The target is a bacterial transposase IS200-like domain-containing protein.

Target sequence: MARPLRITTANIPLHVLDRGNNRQIIFRDEEDFIYFLKLLIKYKKEFKFKLYHICLMPNHIHLMIEPIIDGSLPRIMMRLTLAYSSYFNRRYRGVGHVWQGRYKNSIIDKDNYFIWCGLYIELNPLRAALVAKPEDWQFSSYNFYIFGKAHPLIEKVIDIDPYYYQGLGDTPERRQEKYRQYVNDVINEKFLKDTRNQLDKGVFGNEKFIREMKTRFKIRSLRSRGRPRKEEK

Starting minibinder sequence: MSILEELRRHAREHDGMALRLLALYVLANGSVLEAVRRAIEYYRGRSPELARFFERLLRHLEENPEDEKEAMEVWYNAPS

Here is the predicted structure of the unmutated complex.
Amino acid sequence: MARPLRITTANIPLHVLDRGNNRQIIFRDEEDFIYFLKLLIKYKKEFKFKLYHICLMPNHIHLMIEPIIDGSLPRIMMRLTLAYSSYFNRRYRGVGHVWQGRYKNSIIDKDNYFIWCGLYIELNPLRAALVAKPEDWQFSSYNFYIFGKAHPLIEKVIDIDPYYYQGLGDTPERRQEKYRQYVNDVINEKFLKDTRNQLDKGVFGNEKFIREMKTRFKIRSLRSRGRPRKEEK
Amino acid sequence: MSILEELRRHAREHDGMALRLLALYVLANGSVLEAVRRAIEYYRGRSPELARFFERLLRHLEENPEDEKEAMEVWYNAPS
């Protein structure tokens, strides 16, 4: 088992990562980031997925995405990456693959870790020393959640999570203040490293959640010729 | 050694510099001169030697605008 588990089930939020081929730069200027965001908006209308958090880095992307249609995540990512590759190769007169190949994804324990995964995604520009402050990178959802105002295309593509972010307070201002507190009070080097390590293993959650997801997908894998069993809670 | 070769050397010796210069260029709306000005500010509190280098690079590019394309190759070709 050398490869991470790939999850395509609808109505489960997933962290998705995709990289430039050989870690190459895939967004060379502002126009490239904008084109990708416009593709996201287009395919969001077609596939109806939810997008809760985003960070576009010059050589890779992070998405927190929830597919609404079973099995649609591979099609969403294929359409998105192929359309962007066509644009990129046309603009820069390139040939061949822009992307490293298959995206990676991880299941998120939405009940316990939704906010933490979102913060991990949005703090990538700071972790990579791309900017001195996370708010200086306009191609993430950080400013949307921290200040209630971001790049217009980010504002257009992001779905507000009705459970966890809205649960932080009664007003937008209170929610933004609480989100800032999480950044200031709990985010540190260990948090970011531990989060990355869990996402690399395909499931981000507490021990109970990890066991449940491992059992759920192992059972389905072992039953390739039989009926699915219905799981009790 | 030309100042552009010095830029390439610094990008090889300092992990993340090429990617940071690209980010500053993007944030500067594709202005190479403004990206370099932002690099000066970034390094002023972190590495006085690099800040002084980027000051020299800024002056060079102001006097030699045709060299902007070669400078840009540093951040498109550099990571790793």
């Amino acid at each position: 088992m050398a490869r991470p588990l790939r999850i395509t089930t609808a109505n489960i939020p997933l962290h998705v990562l995709d990289r430039g081929n050989n870690r190459q730069i895939i967004f060379r200027d502002e126009e490239d980031f904008i084109y990708f965001l416009k593709l996201l908006i287009k395919y969001k209308k077609e596939f109806k997925f939810k997008l809760y958090h985003i960070c576009l880095m010059p050589n890779h992307i992070h998405l927190m995405i929830e597919p609404i249609i079973d099995g649609s995540l591979p099609r969403i990512m294929m359409r998105l990456t192929l359309a962007y590759s066509s644009y990129f190769n046309r603009r820069y007169r390139g040939v061949g693959h822009v992307w490293q190949g298959r995206y990676k994804n991880s299941i998120i324990d939405k009940d316990n870790y939704f906010i933490w995964c979102g913060l991990y995604i949005e703090l990538n520009p700071l972790r990579a020393a791309l900017v001195a402050k996370p708010e200086d990178w306009q191609f993430s959802s950080y400013n949307f959640y921290i200040f209630g105002k971001a790049h217009p295309l980010i504002e257009k593509v992001i779905d507000i999570d009705p459970y966890y972010y809205q649960g932080l307070g009664d007003t937008p201002e209170r929610r933004q203040e609480k989100y800032r507190q999480y950044v200031n009070d709990v985010i540190n080097e260990k948090f970011l490293k531990d989060t990355r390590n869990q996402l690399d293993k395909g499931v981000f959650g507490n021990e109970k959640f990890i066991r449940e997801m491992k059992t759920r997908f192992k059972i389905r894998s072992l039953r390739s010729r039989g009926r699915p069993r219905k799981e009790e809670k | 050694m030309s100042i552009l070769e010095e830029l390439r050397r610094h990008a090889r010796e300092h992990d993340g510099m090429a990617l940071r210069l690209l980010a500053l260029y993007v944030l500067a709306n594709g202005s190479v001169l403004e990206a370099v000005r932002r690099a000066i500010e970034y390094y002023r509190g972190r590495s006085p030697e690099l800040a002084r280098f980027f000051e020299r690079l800024l002056r060079h590019l102001e006097e030699n605008p045709e060299d902007e394309k070669e400078a840009m190759e540093v951040w498109y070709n550099a990571p790793s």

All structures and binding effects described here are predicted by computation, and none has been measured in a lab.

Does changing the binder's L to M at position 19 and R to L at position 20 help or hurt? Both sit on helix 2, where L19 rests against target P58 and L130, and R20 touches target A129 and hydrogen-bonds to its backbone.

It is predicted to hurt, so the starting design stays. The mutant has no reliable modelled placement on the target. Leucine cannot make arginine's side-chain hydrogen bond, but either mutation could be responsible.

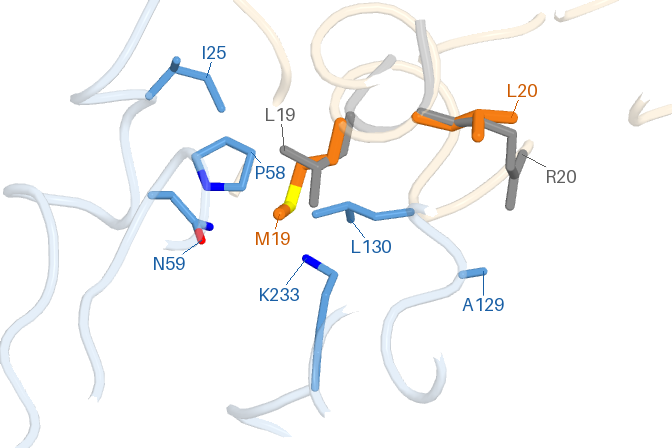
L to M at position 19 and R to L at position 20, with old side chains gray, new ones orange, and target residues including P58, A129 and L130 blue. The close-ups each come from a single predicted structure, whose polar contacts are dashed; only those that persist from model to model count as bonds in the text.

Imagine instead L to V at position 19 and L to Y at position 27, replacing the leucines that meet target P58 and L130, and target W137, respectively. How would affinity compare?

Predicted affinity is lower than the starting design's. The new contacts are uncertain, though a shorter side chain at one site and a bulkier one at the other might spoil the fit.

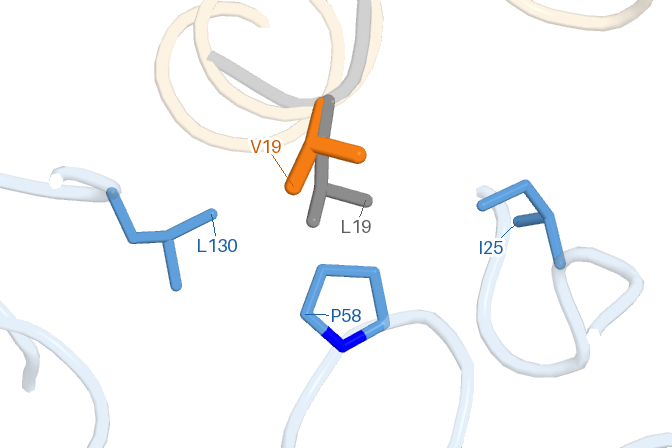
L to V at position 19, overlaid on the earlier pose beside target I25, P58 and L130.

Should a mutant with A to Y at position 23 and L to W at position 27 keep, gain or lose binding? Binder A23 nestles against target L130 and W137, and L27 meets the same tryptophan one helical turn later.

It is expected to lose binding. No dependable complex emerges, but two large rings may need more room than this surface offers.

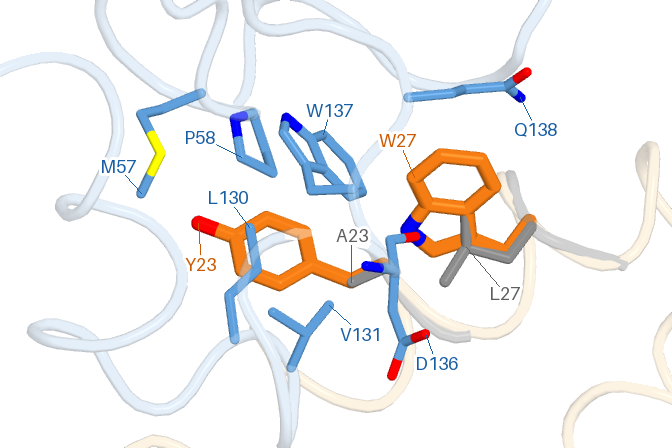
A to Y at position 23 and L to W at position 27, overlaid on the earlier pose near target P58, L130 and W137.

Does L to S at position 27, with Y to Q at position 76, weaken or strengthen binding? L27 touches target W137, while Y76, on helix 5, lies against target R28 and hydrogen-bonds to its backbone.

The pair weakens predicted binding and leaves the binder's placement unclear. Both replacements are smaller and more polar, so lost packing at either site is a plausible cause.

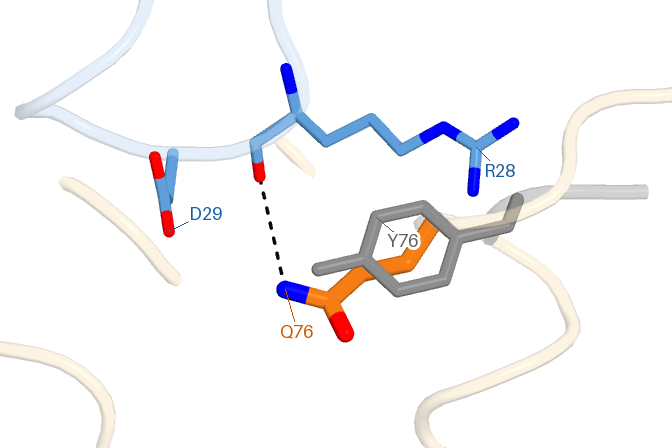
Y to Q at position 76, with target R28 and D29.

What is the effect of A to G at position 23 alone, removing the methyl group that meets target L130 and W137?

Computed binding is impaired, and the starting design remains the best so far. There is no trustworthy structure to inspect, but glycine offers less packing surface and tends to destabilize helices.

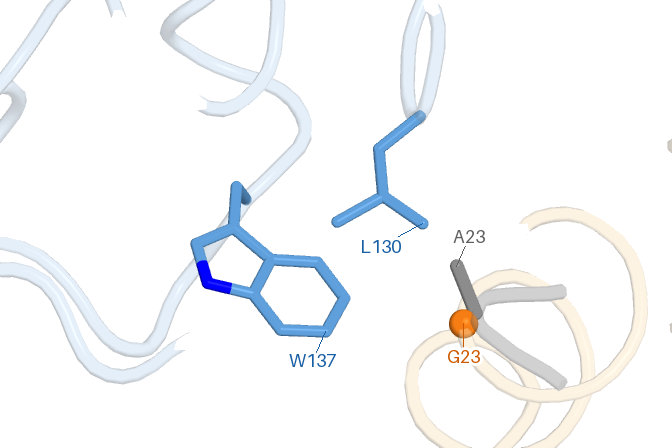
A to G at position 23, with target L130 and W137.

Does the binder do better with L to V at position 22? This helix 2 leucine contacts target I25, R28 and P58.

Yes, predicted binding is far better, and this becomes the best design so far. V22 keeps target I25 and P58 but no longer packs against R28. The shorter hydrophobic side chain may let the helix settle more comfortably against the target.

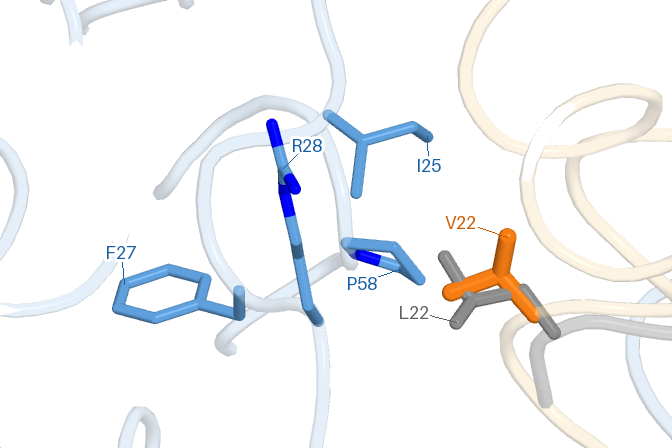
L to V at position 22, among target I25, F27, R28 and P58.

With V22 in place, does A to G at position 23 help or hurt? The alanine still sits against target L130 and W137.

It hurts in the prediction, so alanine stays. G23 only grazes target P58, L130 and W137. Binder V26 picks up a contact with W137, but that apparently cannot make up for alanine's packing or its support of the helix.

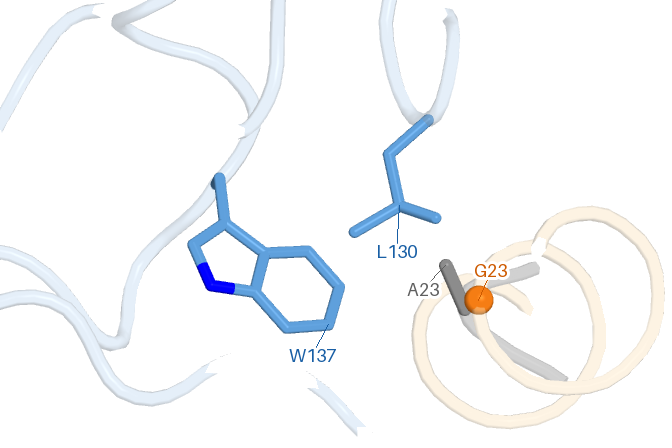
A to G at position 23, beside target L130 and W137.

Suppose the best design so far takes L to E at position 19 and L to W at position 24. L19 now touches target P58, N59 and L130, while L24, also on helix 2, has no consistent target contact. How would affinity compare?

Modelled affinity is far higher, and both mutations carry forward. E19 keeps target P58 and N59, and W24 hydrogen-bonds to the backbone of target L130. Binder A18, V22 and Y42 gain contacts with target I25, R28 and A129, respectively. Meanwhile R20 loses its hydrogen bond, V26 leaves target F33, and L27 leaves target W137. Tryptophan's ring NH may supply an anchor that leucine cannot, though this mutant does not separate the two changes.

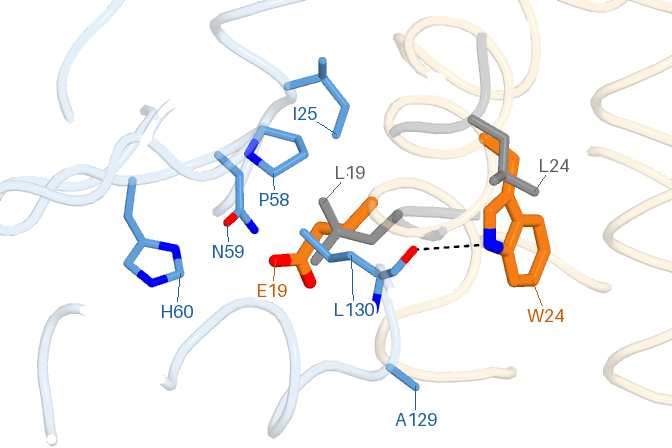
L to E at position 19 and L to W at position 24, with target P58, N59, A129 and L130.

Is V to Q at position 26 likely to keep, gain or lose binding? This helix 2 valine currently leans on target D29.

It is predicted to lose a great deal, so valine stays. Q26 still touches D29 and even adds a hydrogen bond to the backbone of target R28. That bond may not repay the cost of pulling a longer, flexible, polar side chain out of water.

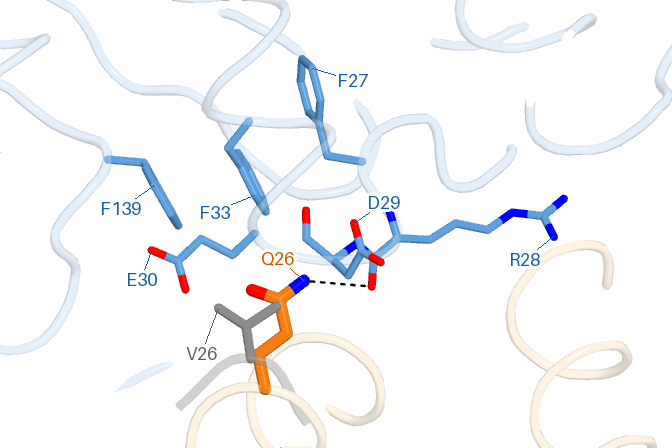
V to Q at position 26, near target R28, D29, F33 and F139.

Would R to V at position 20, together with Y to M at position 25, weaken or strengthen binding? R20 lies along target A129 and L130, while Y25 only brushes target R28 and D29.

Computed binding weakens, and neither mutation is kept. V20 holds only L130, and M25 skims R28. Binder L27 regains target W137, but A18 leaves target I25 and Y76 loses its hydrogen bond to R28. The cost may therefore be spread across the interface.

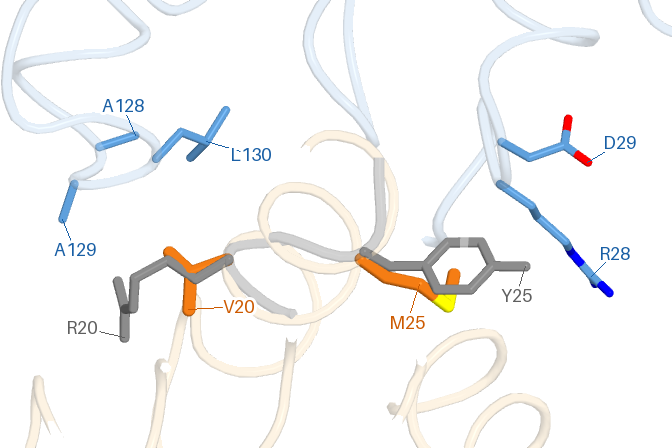
R to V at position 20 and Y to M at position 25, with target R28, D29, A129 and L130.

What happens with N to K at position 29 and W to V at position 75? N29, in a binder loop, has no lasting target contact, and W75, on helix 5, lightly touches target I25.

Predicted binding improves, making this the best design so far. K29 forms a salt bridge with target E30, while V75 remains at the fringe of I25. Binder E19 gains target L130 and V26 gains target E30 and F33, although A18 loses I25. The charge pairing, the reduced bulk at position 75, or both could contribute.

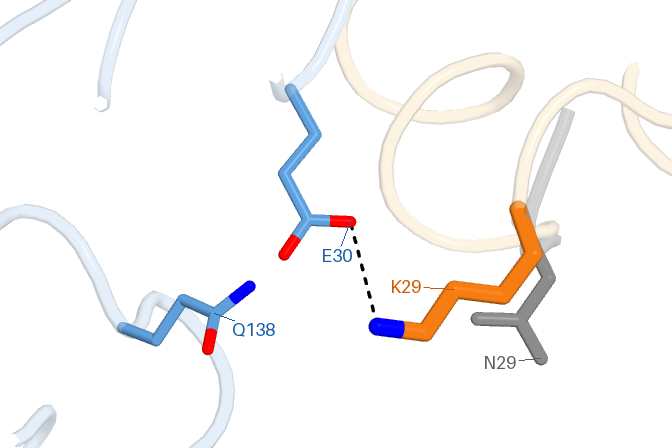
N to K at position 29, with target E30 and Q138.

Is binding better with L to V at position 27, where leucine again rests on target W137?

No, it is predicted to be about the same, and leucine stays. V27 also reaches W137, although binder V26 loses target E30. Either of these aliphatic side chains seems able to cover the tryptophan.

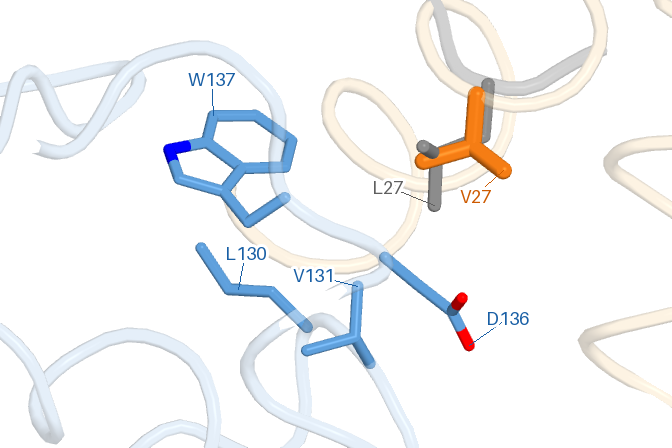
L to V at position 27, near target L130, V131, D136 and W137.

Does Y to F at position 76 help or hurt? The tyrosine contacts target I25 and R28 and hydrogen-bonds to the R28 backbone.

Neither, according to the prediction, so tyrosine is retained. F76 stays against R28 but gives up the hydrogen bond and the I25 contact, and binder V26 loses target E30. This suggests that the hydroxyl adds little when the aromatic ring remains.

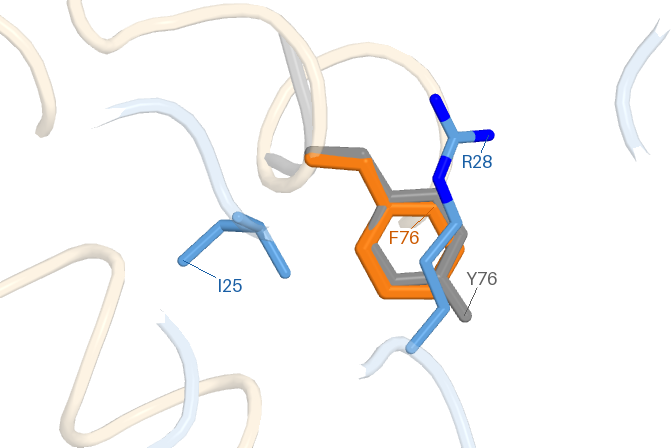
Y to F at position 76, with target I25 and R28.

Picture the best design so far with E to L at position 19 and V to S at position 26. E19 touches target P58, N59 and L130, and V26 touches target D29, E30, F33 and F139. Where would affinity land?

It is computed to be lower, and the pair is dropped. L19 keeps the same partners, but S26 retains only D29, which binder Y25 now also packs against. Losing valine's contact with the target phenylalanines looks the likelier cause, although position 19 may contribute.

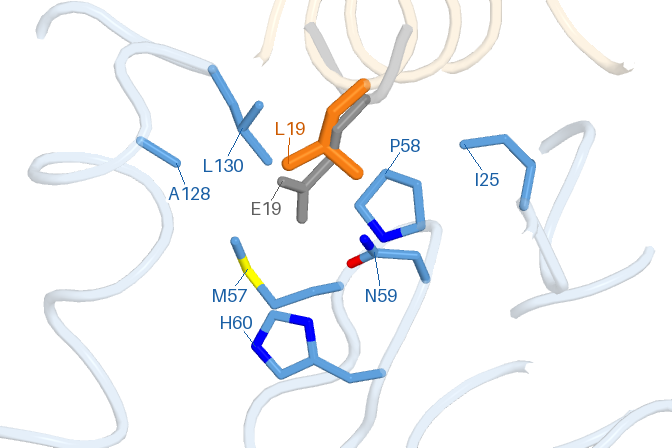
E to L at position 19, among target residues including P58, N59 and L130.

Will K to N at position 29, plus S to T at position 80, keep, gain or lose binding? K29 pairs with target E30, while S80, the binder's last residue, makes no regular target contact.

The mutant is expected to keep it, and the best design so far is unchanged. The salt bridge disappears, as does V26's contact with E30, and T80 just grazes target N22. Unless threonine compensates, the bridge seems dispensable, so the earlier gain may owe something to V75.

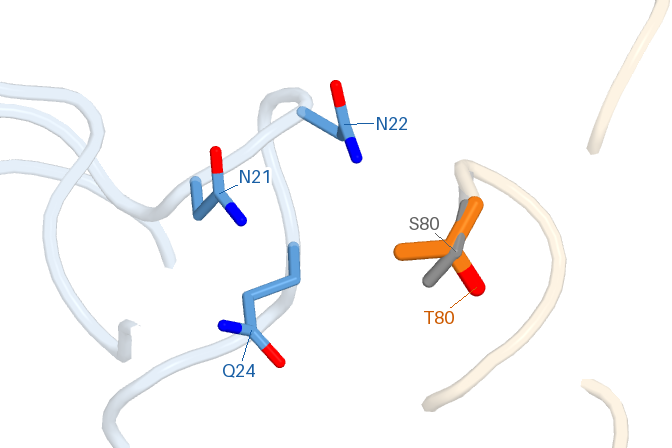
S to T at position 80, with target N21, N22 and Q24.

Does A to V at position 23 weaken or strengthen binding? The alanine is still tucked against target L130 and W137.

It weakens predicted binding sharply and is not kept. V23 touches only L130, binder W24 loses its hydrogen bond, and V26 loses target E30 and F33. A branched side chain probably props the helix away from the surface, disturbing its neighbours.

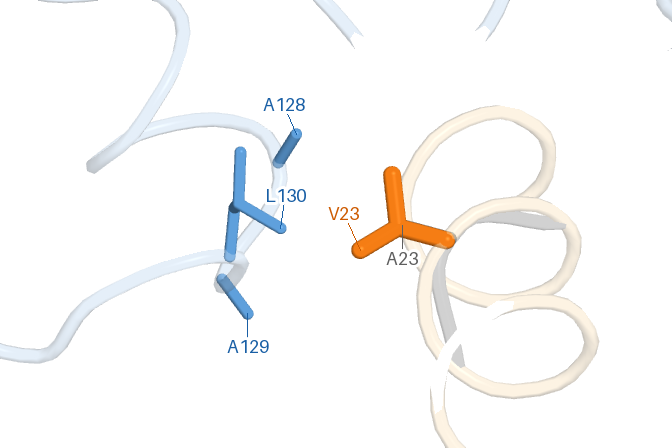
A to V at position 23, with the old binder overlaid on the new pose near target A128, A129 and L130.

How does binding respond to A to W at position 23 with V to N at position 26? A23 meets target L130 and W137, and V26 meets target D29, E30, F33 and F139.

Modelled binding is severely impaired, and neither mutation carries forward. No credible arrangement of the complex is available. Crowding at position 23 and polarity at position 26 would both fit the earlier mutants, but their shares cannot be separated.

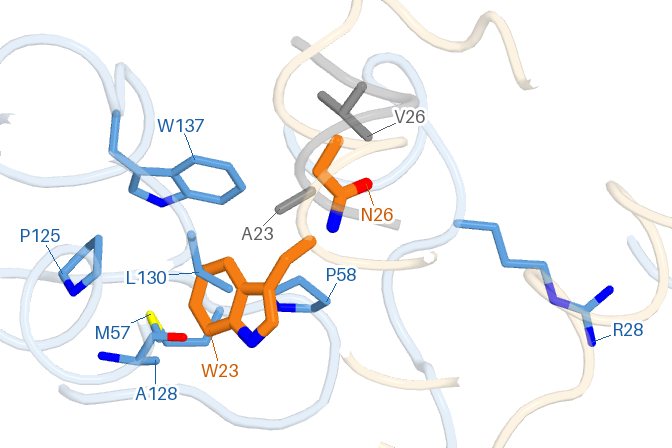
A to W at position 23 and V to N at position 26, overlaid on the earlier pose near target R28, P58, L130 and W137.

Does the binder hold the target better with W to K at position 24, replacing the tryptophan that hydrogen-bonds to the backbone of target L130?

No, predicted binding is far worse, and the mutant cannot be placed reliably. Lysine can also donate hydrogen bonds, so tryptophan's advantage may lie in presenting its donor on a rigid, uncharged ring.

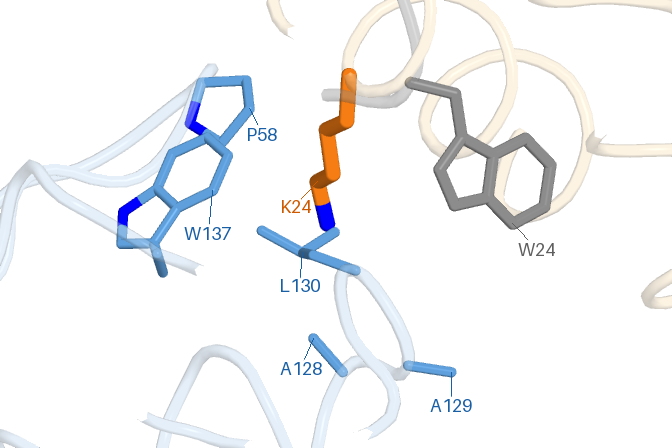
W to K at position 24, overlaid on the earlier pose beside target A129, L130 and W137.

The best design overall carries L to E at position 19, L to V at position 22, L to W at position 24, N to K at position 29 and W to V at position 75. Its predicted binding is far better than the starting design's, and its interface is modelled with confidence.

Final sequence: MSILEELRRHAREHDGMAERLVAWYVLAKGSVLEAVRRAIEYYRGRSPELARFFERLLRHLEENPEDEKEAMEVVYNAPS

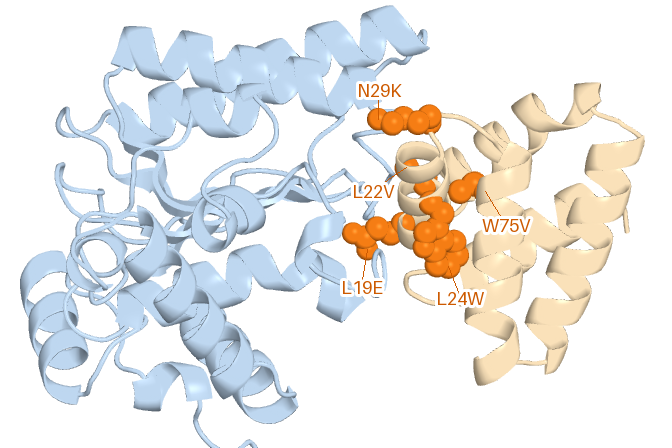
The whole final complex, with the target pale blue, the binder pale orange, and side chains that differ from the start as orange spheres.

For this target, the predictions favor a closely fitting helix 2 with compact side chains along its contact face. They prefer valine to leucine at position 22, against target I25, R28 and P58. They favor alanine at position 23, against target L130 and W137, where glycine appears too small and valine already too large. Position 26 does best with valine, which reaches target F33 and F139, and position 24 with tryptophan, which hydrogen-bonds to the backbone of target L130.

Around that core, the predictions allow more freedom. Leucine or valine serves at position 27 against target W137, and tyrosine or phenylalanine at position 76 against target R28. Binder E19 and R20 cover target P58, N59, A129 and L130, but neither is varied alone, nor is V75. Binder Y42 touches target A129 and E73 forms a salt bridge with target R28, both of untested value, while the bridge from K29 to target E30 appears optional.

The predictions argue against glycine or added bulk at position 23, polar side chains at position 26, and lysine at position 24. They favor preserving the snug fit of this helix over adding a hydrogen bond at its expense.